Side-chain substitutions in a nanobody against a mannose-6-phosphate isomerase domain protein

The target is a protein from unclassified Pelagibacteraceae that contains a type II mannose-6-phosphate isomerase C-terminal domain. The binder is a nanobody of 125 residues, numbered sequentially along the chain and not by an antibody convention. Every structure and binding effect described here is computed, not measured.

Target sequence: MSKLVKRPWGTYTVLAKSKDFLLKKITVLPEGVLSYQSHNYRSEHWIIIEGKATVIINNRTYYKSENENIFIPKKAKHRVINESAKKKLVIIEVQTGTKFLESDIKRYSDIYGRNN

Starting nanobody sequence: EVQLVESGGRLVRTGGSLRLSCAASGYNANLLGSGWFRQAPGKEREVVAAIRLTGGRTWYADSVKGRFTISRDNAKNTVYLQMNSLKPEDTAVYYCARAMFVSRRNGGPSNFDYWGQGTQVTVSS

This is the structural model for those sequences.
Amino acid sequence: MSKLVKRPWGTYTVLAKSKDFLLKKITVLPEGVLSYQSHNYRSEHWIIIEGKATVIINNRTYYKSENENIFIPKKAKHRVINESAKKKLVIIEVQTGTKFLESDIKRYSDIYGRNN
Amino acid sequence: EVQLVESGGRLVRTGGSLRLSCAASGYNANLLGSGWFRQAPGKEREVVAAIRLTGGRTWYADSVKGRFTISRDNAKNTVYLQMNSLKPEDTAVYYCARAMFVSRRNGGPSNFDYWGQGTQVTVSS
């Protein structure tokens, strides 16, 4: 259930899943950059637990600190960056929608070379 | 599509100052890094300075540290290089560039995807 998944930018763990939602804990290493991506079948709600997030949604930049949140609608292009050189960024993400699959990810850019 | 245009290169005397500008047309929030590079005749293109556009963190080559300052004006979509205490060895074509992300470890030319045409800086003795 709580298998740690490693990625170039950090890790995530799926904490709970049902047909109605999926709950993830995402840990972004210092200077970690997630891919710019969208999904057709889910929206995402992010709560910043630790650190500071630079979030890009549909070519606009948002800055979020601990205890703030941000909503990412279906099909919106988005990415999060941890700009800190020292501190990790921890996000709780709630996915809502009809499908919660890695195959729903469309990547537009990825500094680690993982494009769709 | 982002296009980059450098300006401000000219002939200056040793010890002089010069400011280069790099204006970008088009906006891409995912190009979080910018840099200045230079290439002297017969040499490879080398990094001069880099900046992260979202947080303003900067990095410099040892050869220019303390003399050159990279800065940005995000409202004008422009990045600058202020060059002070110029030396003849600073003579080169200067290029601006954009990348998805820059850090201390990824500041080389291969990390940058968009390049300007270059502007000539000549420092006379």

The site on the target combines strand residues (Tyr36, Thr54, Ile56, Arg60, Thr61, Tyr63, Arg79 and Ile81) with loop residues (Glu31, Val33, Asn59, Asn82, Glu83, Ala85 and Ile111). Of the nanobody's three binding loops, CDR1 lies by the target's Asn59, Tyr36 and Arg79, CDR2 faces Glu31, Glu83 and Tyr63, and CDR3 covers Val33, Ile81 and Ile111. Each trial alters the best design so far, called the reference, and is compared with it.

1. Binder arginine 52, in CDR2, is changed to glutamine. The arginine forms a salt bridge with target Glu31 and a hydrogen bond to the backbone of Glu83. The variant shows poorer predicted binding, and the starting design remains the reference. The model cannot place the variant reliably, but a neutral, shorter side chain presumably gives up the charge pairing.

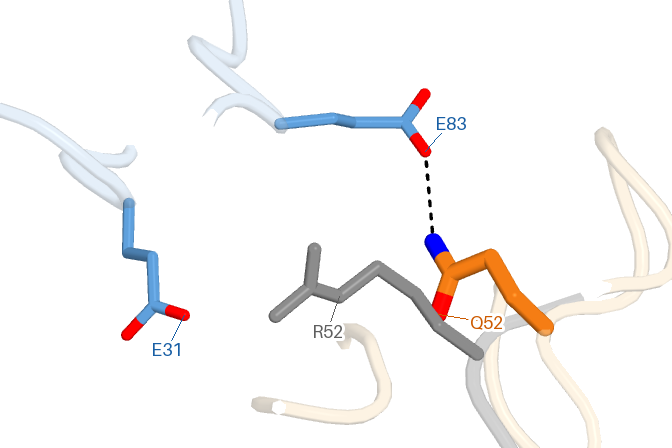
Arginine 52 to glutamine beside target Glu31 and Glu83, with the old side chain in gray, the new one in orange and target residues in blue. Here and below, any dashes link polar atoms that lie close in one sampled model; only those that persist from model to model count as bonds in the text.

2. Two CDR1 substitutions are made together, asparagine 28 to aspartate and alanine 29 to serine. Asn28 only grazes target Asn59, while Ala29 rests against Ile56 and Asn59 and hydrogen-bonds to the latter through its backbone. The pair leaves the predicted hold on the target looser and is not kept. The variant has no dependable pose, and this trial alone cannot say which substitution is responsible.

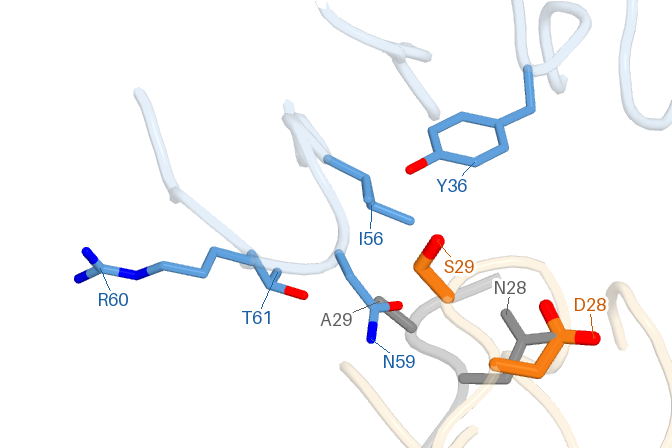
Asparagine 28 to aspartate and alanine 29 to serine, laid onto the reference pose, with target Tyr36, Ile56, Asn59, Arg60 and Thr61.

3. Binder asparagine 28, in marginal contact with target Asn59, is changed to aspartate by itself. The variant probably binds far more strongly, by the prediction, and becomes the reference. Asp28 meets Asn59 just as lightly, so direct contacts do not explain the gain. The negative charge may suit a region that includes target Arg60 and Arg79, or it may steady the loop. The result also points to the serine as the liability in trial 2.

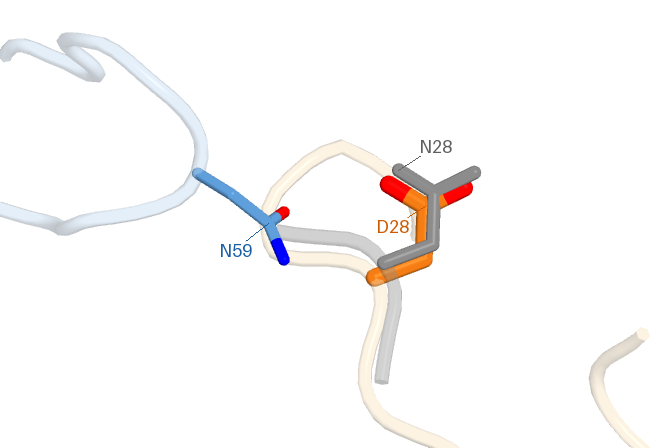
Asparagine 28 to aspartate beside target Asn59.

4. Binder asparagine 30, in CDR1, is changed to threonine. The asparagine lies against target Tyr36 and hydrogen-bonds to Arg79. Set against the reference, the variant's computed binding is far inferior, and Asn30 stays. No reliable pose emerges. Threonine is shorter and branches near the backbone, so its hydroxyl probably cannot stand in for an amide that reaches the arginine.

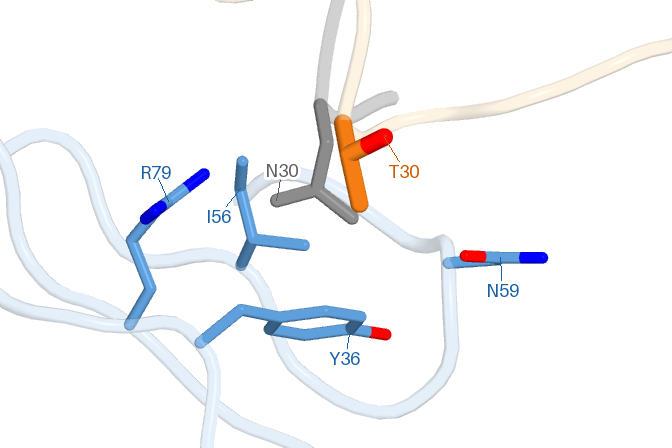
Asparagine 30 to threonine among target Tyr36, Ile56, Asn59 and Arg79.

5. Binder phenylalanine 101, in CDR3, is changed to tyrosine. Its ring sits against target Glu31, Val33 and Ile81. The variant shows much poorer predicted binding and is dropped. Its position on the target is uncertain. The only addition is a hydroxyl, which suggests that this largely nonpolar patch lacks either the room for it or a partner to repay the cost of removing its water.

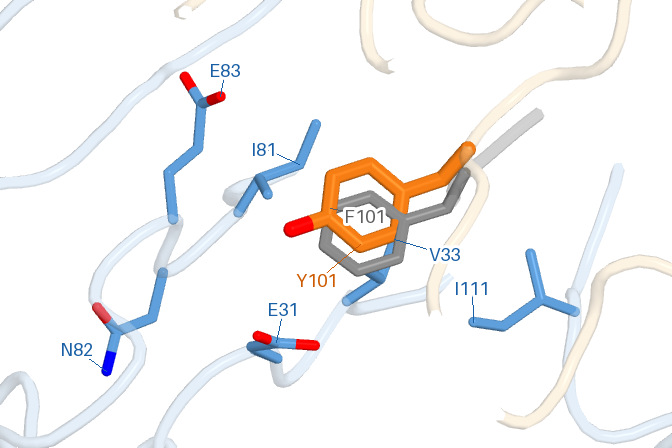
Phenylalanine 101 to tyrosine with target Glu31, Val33, Ile81, Asn82, Glu83 and Ile111.

6. Binder arginine 52 is changed to lysine, and serine 103, in CDR3, to valine. In the current reference Arg52 forms salt bridges with both target Glu31 and Glu83, lies against Glu83 and hydrogen-bonds to its backbone; Ser103 just brushes Glu31. The substitutions leave the modelled hold much looser, and neither is kept. Lys52 retains only the bond to the Glu83 backbone, and Val103 makes no lasting contact. A positive charge may be insufficient without arginine's broad guanidinium group to span both carboxylates, although the valine may share the blame.

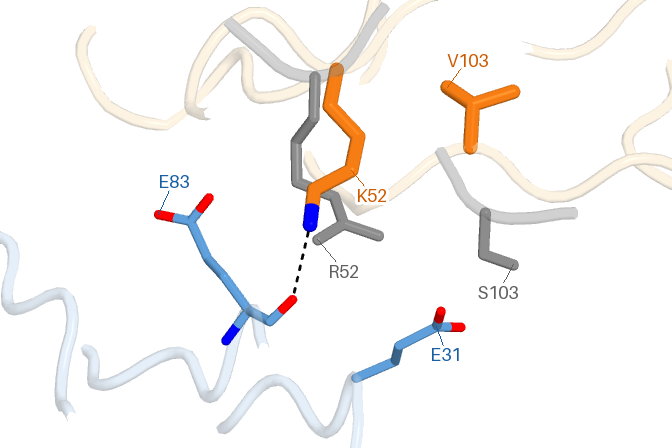
Arginine 52 to lysine and serine 103 to valine near target Glu31 and Glu83.

7. Binder phenylalanine 101 is changed to serine, and serine 103 to glycine. The first covers target Glu31, Val33 and Ile81, and the second lies at the edge of Glu31. The variant is expected to bind far less strongly, so the reference stands. There is no trustworthy pose to inspect. Removing the ring probably uncovers the nonpolar patch, and glycine may loosen CDR3, but the two effects cannot be separated.

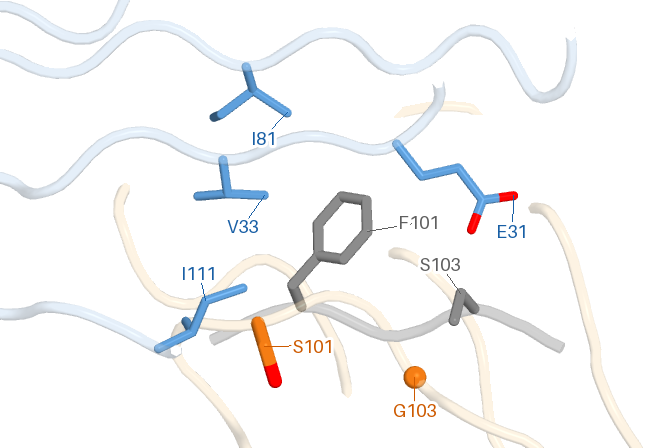
Phenylalanine 101 to serine and serine 103 to glycine with target Glu31, Val33, Ile81 and Ile111.

8. Binder methionine 100, which leans on target Ile111 from CDR3, is changed to threonine. Compared with the reference, the variant's predicted binding is superior, and Thr100 is carried forward with Asp28. The threonine still meets Ile111. Elsewhere, binder Phe101 gains contact with target Glu83, while binder Ala29 loses contact with Ile56. A compact side chain may do the methionine's job with less flexibility to surrender, and may let the neighbouring ring settle better.

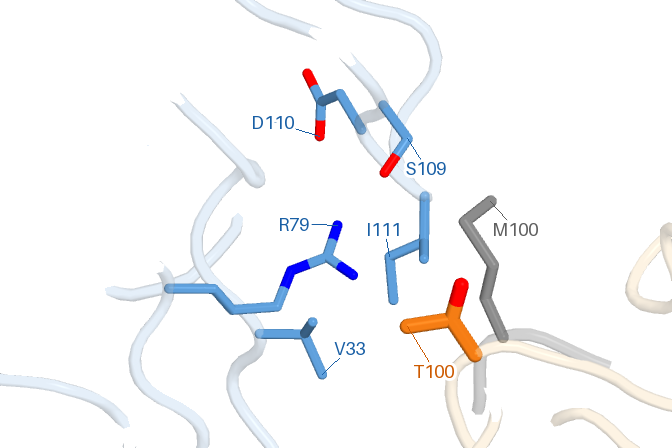
Methionine 100 to threonine with target Val33, Arg79, Ser109, Asp110 and Ile111.

9. Binder arginine 52 is changed to glutamine, and phenylalanine 101 to leucine. The arginine pairs with target Glu31 and Glu83, and the ring touches both of these as well as Val33 and Ile81. The variant shows poorer computed binding and is set aside. Gln52 scarcely reaches Glu83, while Leu101 keeps the ring's partners except Glu83. New contacts from binder Ala29 to target Ile56 and from binder Leu32 to Glu83 do not compensate. The missing salt bridges are a likely cause, though the leucine's share is unknown.

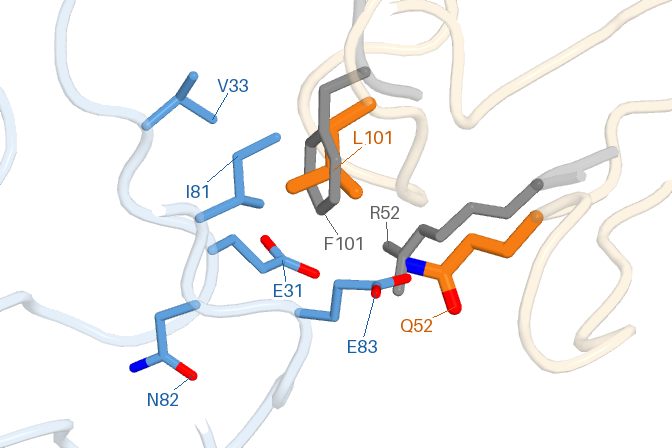
Arginine 52 to glutamine and phenylalanine 101 to leucine with target Glu31, Val33, Ile81, Asn82 and Glu83.

10. Binder alanine 29 is changed to arginine, and arginine 57, in CDR2, to asparagine. Ala29 sits against target Asn59 and bonds to it through the backbone. Arg57, salt-bridged to target Glu31 at the start, now only skims Glu31, Glu83 and Ala85. The pair leaves the predicted hold far looser and is discarded. The model gives no settled pose. A long side chain may not fit where the alanine approaches the target so closely, but the loss of positive charge near the glutamates could also matter.

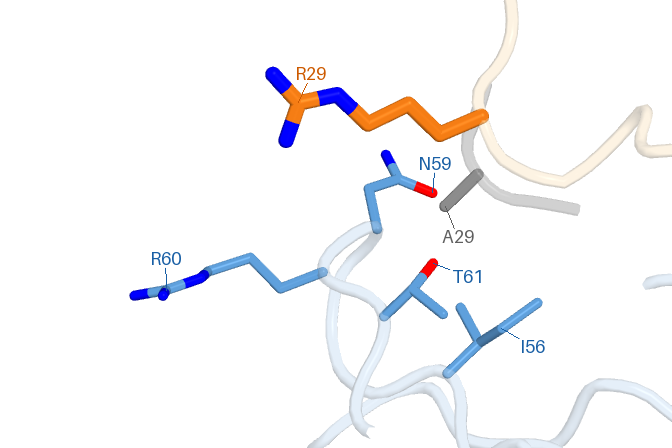
Alanine 29 to arginine beside target Ile56, Asn59, Arg60 and Thr61.

11. Binder arginine 52 is again changed to glutamine alone, now with Asp28 and Thr100 present. Here the arginine bridges target Glu31 and Glu83 and bonds to the Glu83 backbone. By the prediction, the variant probably binds less strongly, and Arg52 is retained. Gln52 makes only glancing contact with Glu83. Binder Arg57 and Arg105 take up salt bridges with Glu31, but apparently cannot replace one residue that engages both glutamates. This substitution could by itself account for a loss like that of trial 9.

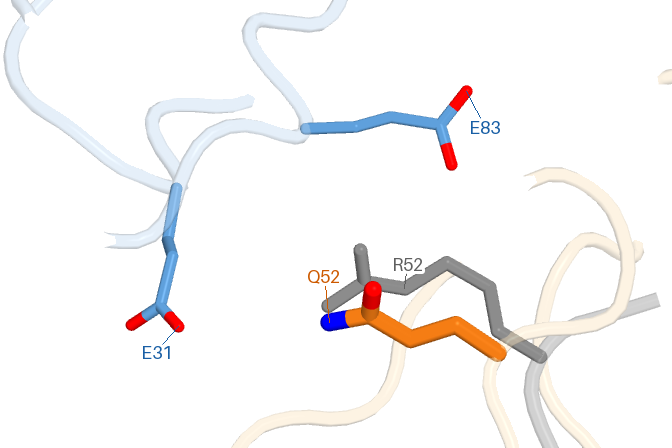
Arginine 52 to glutamine with target Glu31 and Glu83.

12. Binder alanine 29, which touches target Asn59 and hydrogen-bonds to it through the backbone, is changed to serine alone. Against the reference, the variant's modelled binding is far inferior, and the alanine stays. Yet Ser29 keeps those contacts and adds hydrogen bonds to the side chain and backbone of Asn59, so the contacts do not explain the loss. The new bonds may fail to repay the cost of taking a hydroxyl out of water, or may strain the loop. The result agrees with trials 2 and 3.

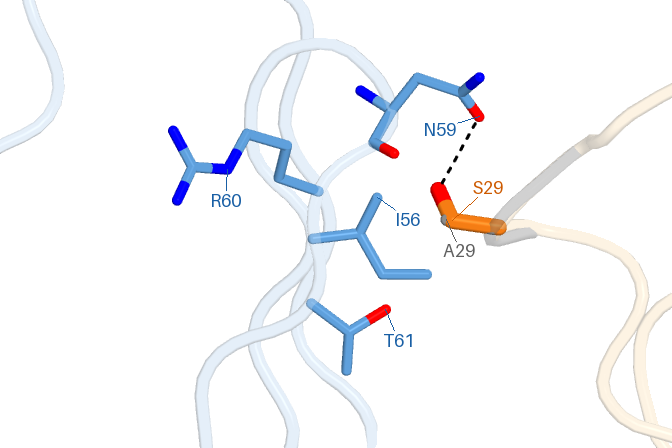
Alanine 29 to serine beside target Ile56, Asn59, Arg60 and Thr61.

13. Binder tyrosine 27, in CDR1, is changed to leucine, and serine 103 to asparagine. Tyr27 lies against target Asn59 and makes a backbone hydrogen bond to it, whereas Ser103 hardly meets Glu31. The variant shows much poorer predicted binding and is not kept. Leu27 loses the hydrogen bond and nearly all contact with Asn59, while Asn103 gains contact and a hydrogen bond with Glu31. The loss in CDR1 plausibly dominates, although neither substitution is tested alone.

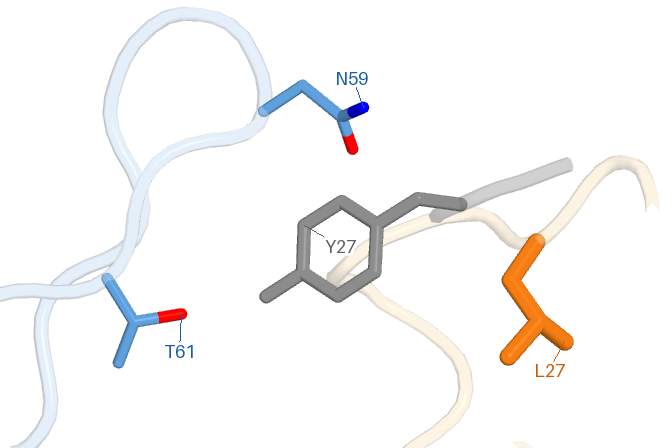
Tyrosine 27 to leucine beside target Asn59 and Thr61.

14. Binder glycine 55, in CDR2, and glycine 107, in CDR3, are both changed to leucine. Neither has a persistent target contact in the reference. The substitutions leave the computed hold tighter, and both are carried forward. Leu55 lies against target Tyr63 and Glu83, Leu107 still has no regular partner, and binder Ala29 regains contact with target Ile56. Added nonpolar contact at position 55 is the likelier explanation, but an effect of Leu107 on the shape of CDR3 cannot be excluded.

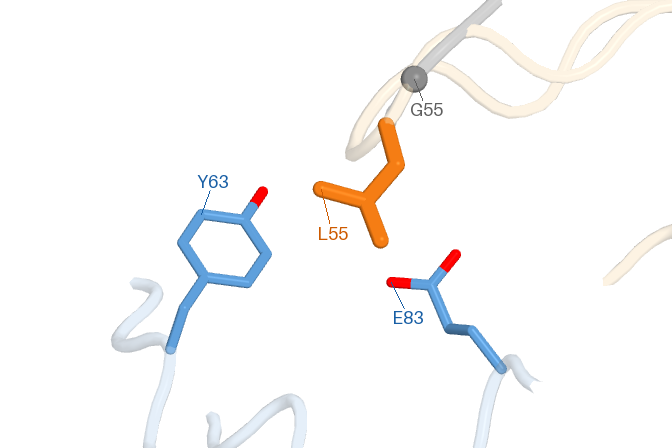
Glycine 55 to leucine with target Tyr63 and Glu83.

15. Binder arginine 57, at the fringe of target Glu31, Glu83 and Ala85, is changed to lysine. The variant is predicted to bind about as strongly, and the reference is unchanged. Lys57 lightly brushes Glu31 and Ala85. With no salt bridge to preserve, this peripheral position seems indifferent to which group carries the positive charge.

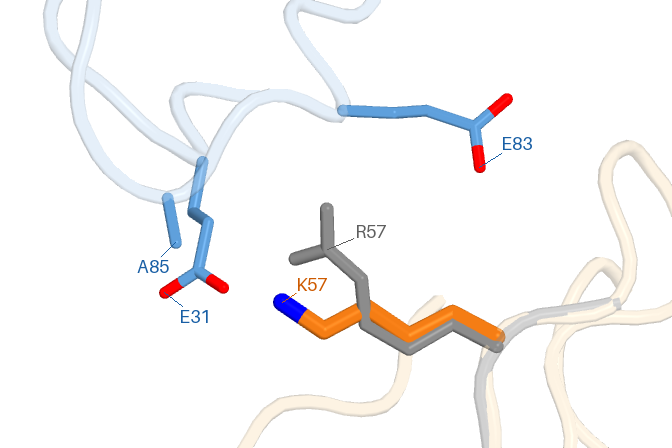
Arginine 57 to lysine near target Glu31, Glu83 and Ala85.

16. Binder phenylalanine 101, in contact with target Glu31, Val33, Ile81 and Glu83, is changed to isoleucine. Set beside the reference, the variant's predicted binding is inferior, and the ring stays. Ile101 reaches only Val33. Target Glu83 also loses contact with binder Leu55, though it gains one with binder Leu32. Nonpolar character alone appears insufficient, since a short, branched side chain covers less of the patch than a flat ring.

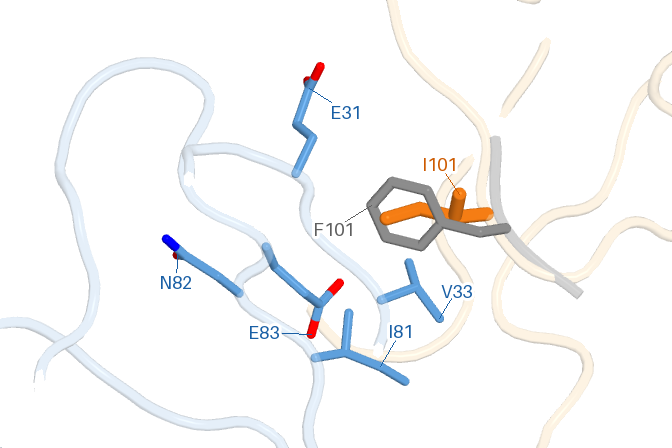
Phenylalanine 101 to isoleucine with target Glu31, Val33, Ile81, Asn82 and Glu83.

17. Binder asparagine 30, which touches target Tyr36 and hydrogen-bonds to Arg79, is changed to serine. The variant shows much poorer modelled binding and is dropped. Ser30 still meets Tyr36 but no longer bonds to Arg79. Together with the threonine of trial 4, this suggests that the position needs the reach and geometry of the amide.

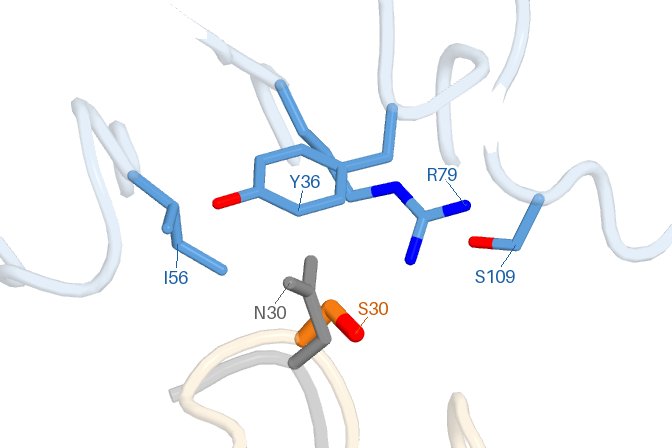
Asparagine 30 to serine among target Tyr36, Ile56, Arg79 and Ser109.

The best design of the series is that of trial 14, which differs from the start by Asp28, Leu55, Thr100 and Leu107. Its predicted binding is far better than that of the starting nanobody, and its interface is modelled with confidence.

Final nanobody sequence: EVQLVESGGRLVRTGGSLRLSCAASGYDANLLGSGWFRQAPGKEREVVAAIRLTLGRTWYADSVKGRFTISRDNAKNTVYLQMNSLKPEDTAVYYCARATFVSRRNLGPSNFDYWGQGTQVTVSS

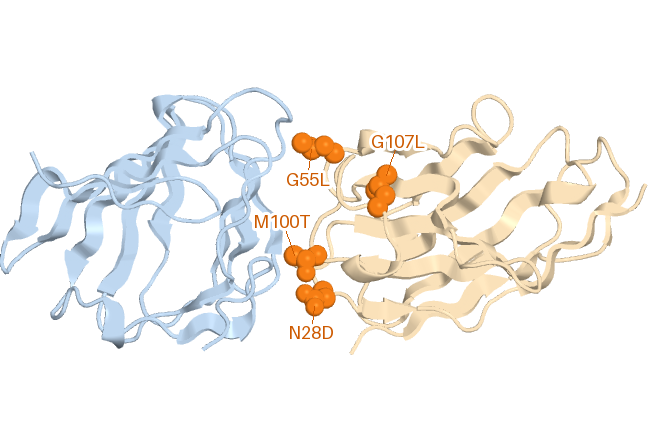
The whole final complex, with the target in pale blue, the binder in pale orange and the side chains that differ from the start as orange spheres.

In CDR1, the predictions favor a close fit around target Asn59, made by binder Tyr27 and a small, nonpolar Ala29. They prefer aspartate to asparagine at position 28, for reasons the contacts do not reveal, and asparagine at 30 to reach target Arg79. Binder Leu32, which is never varied, adds contact with target Ile81.

In CDR2, they favor arginine at 52 to engage both target Glu31 and Glu83, while the unvaried binder Thr54 hydrogen-bonds to target Tyr63 and Glu83. Leucine at 55 rests on that same pair and is favored in company with Leu107. Position 57 accepts arginine or lysine. In CDR3, the preference is for threonine over methionine at 100 and for a plain phenyl ring at 101, over target Val33 and Ile81.

The predictions argue against serine at binder position 29, short hydroxyl side chains at 30, glutamine at 52, and tyrosine or isoleucine at 101. Position 103 remains unresolved, because it changes only alongside residues that carry the interface. An added hydrogen bond, as Ser29 shows, is no assurance of better predicted binding at this site.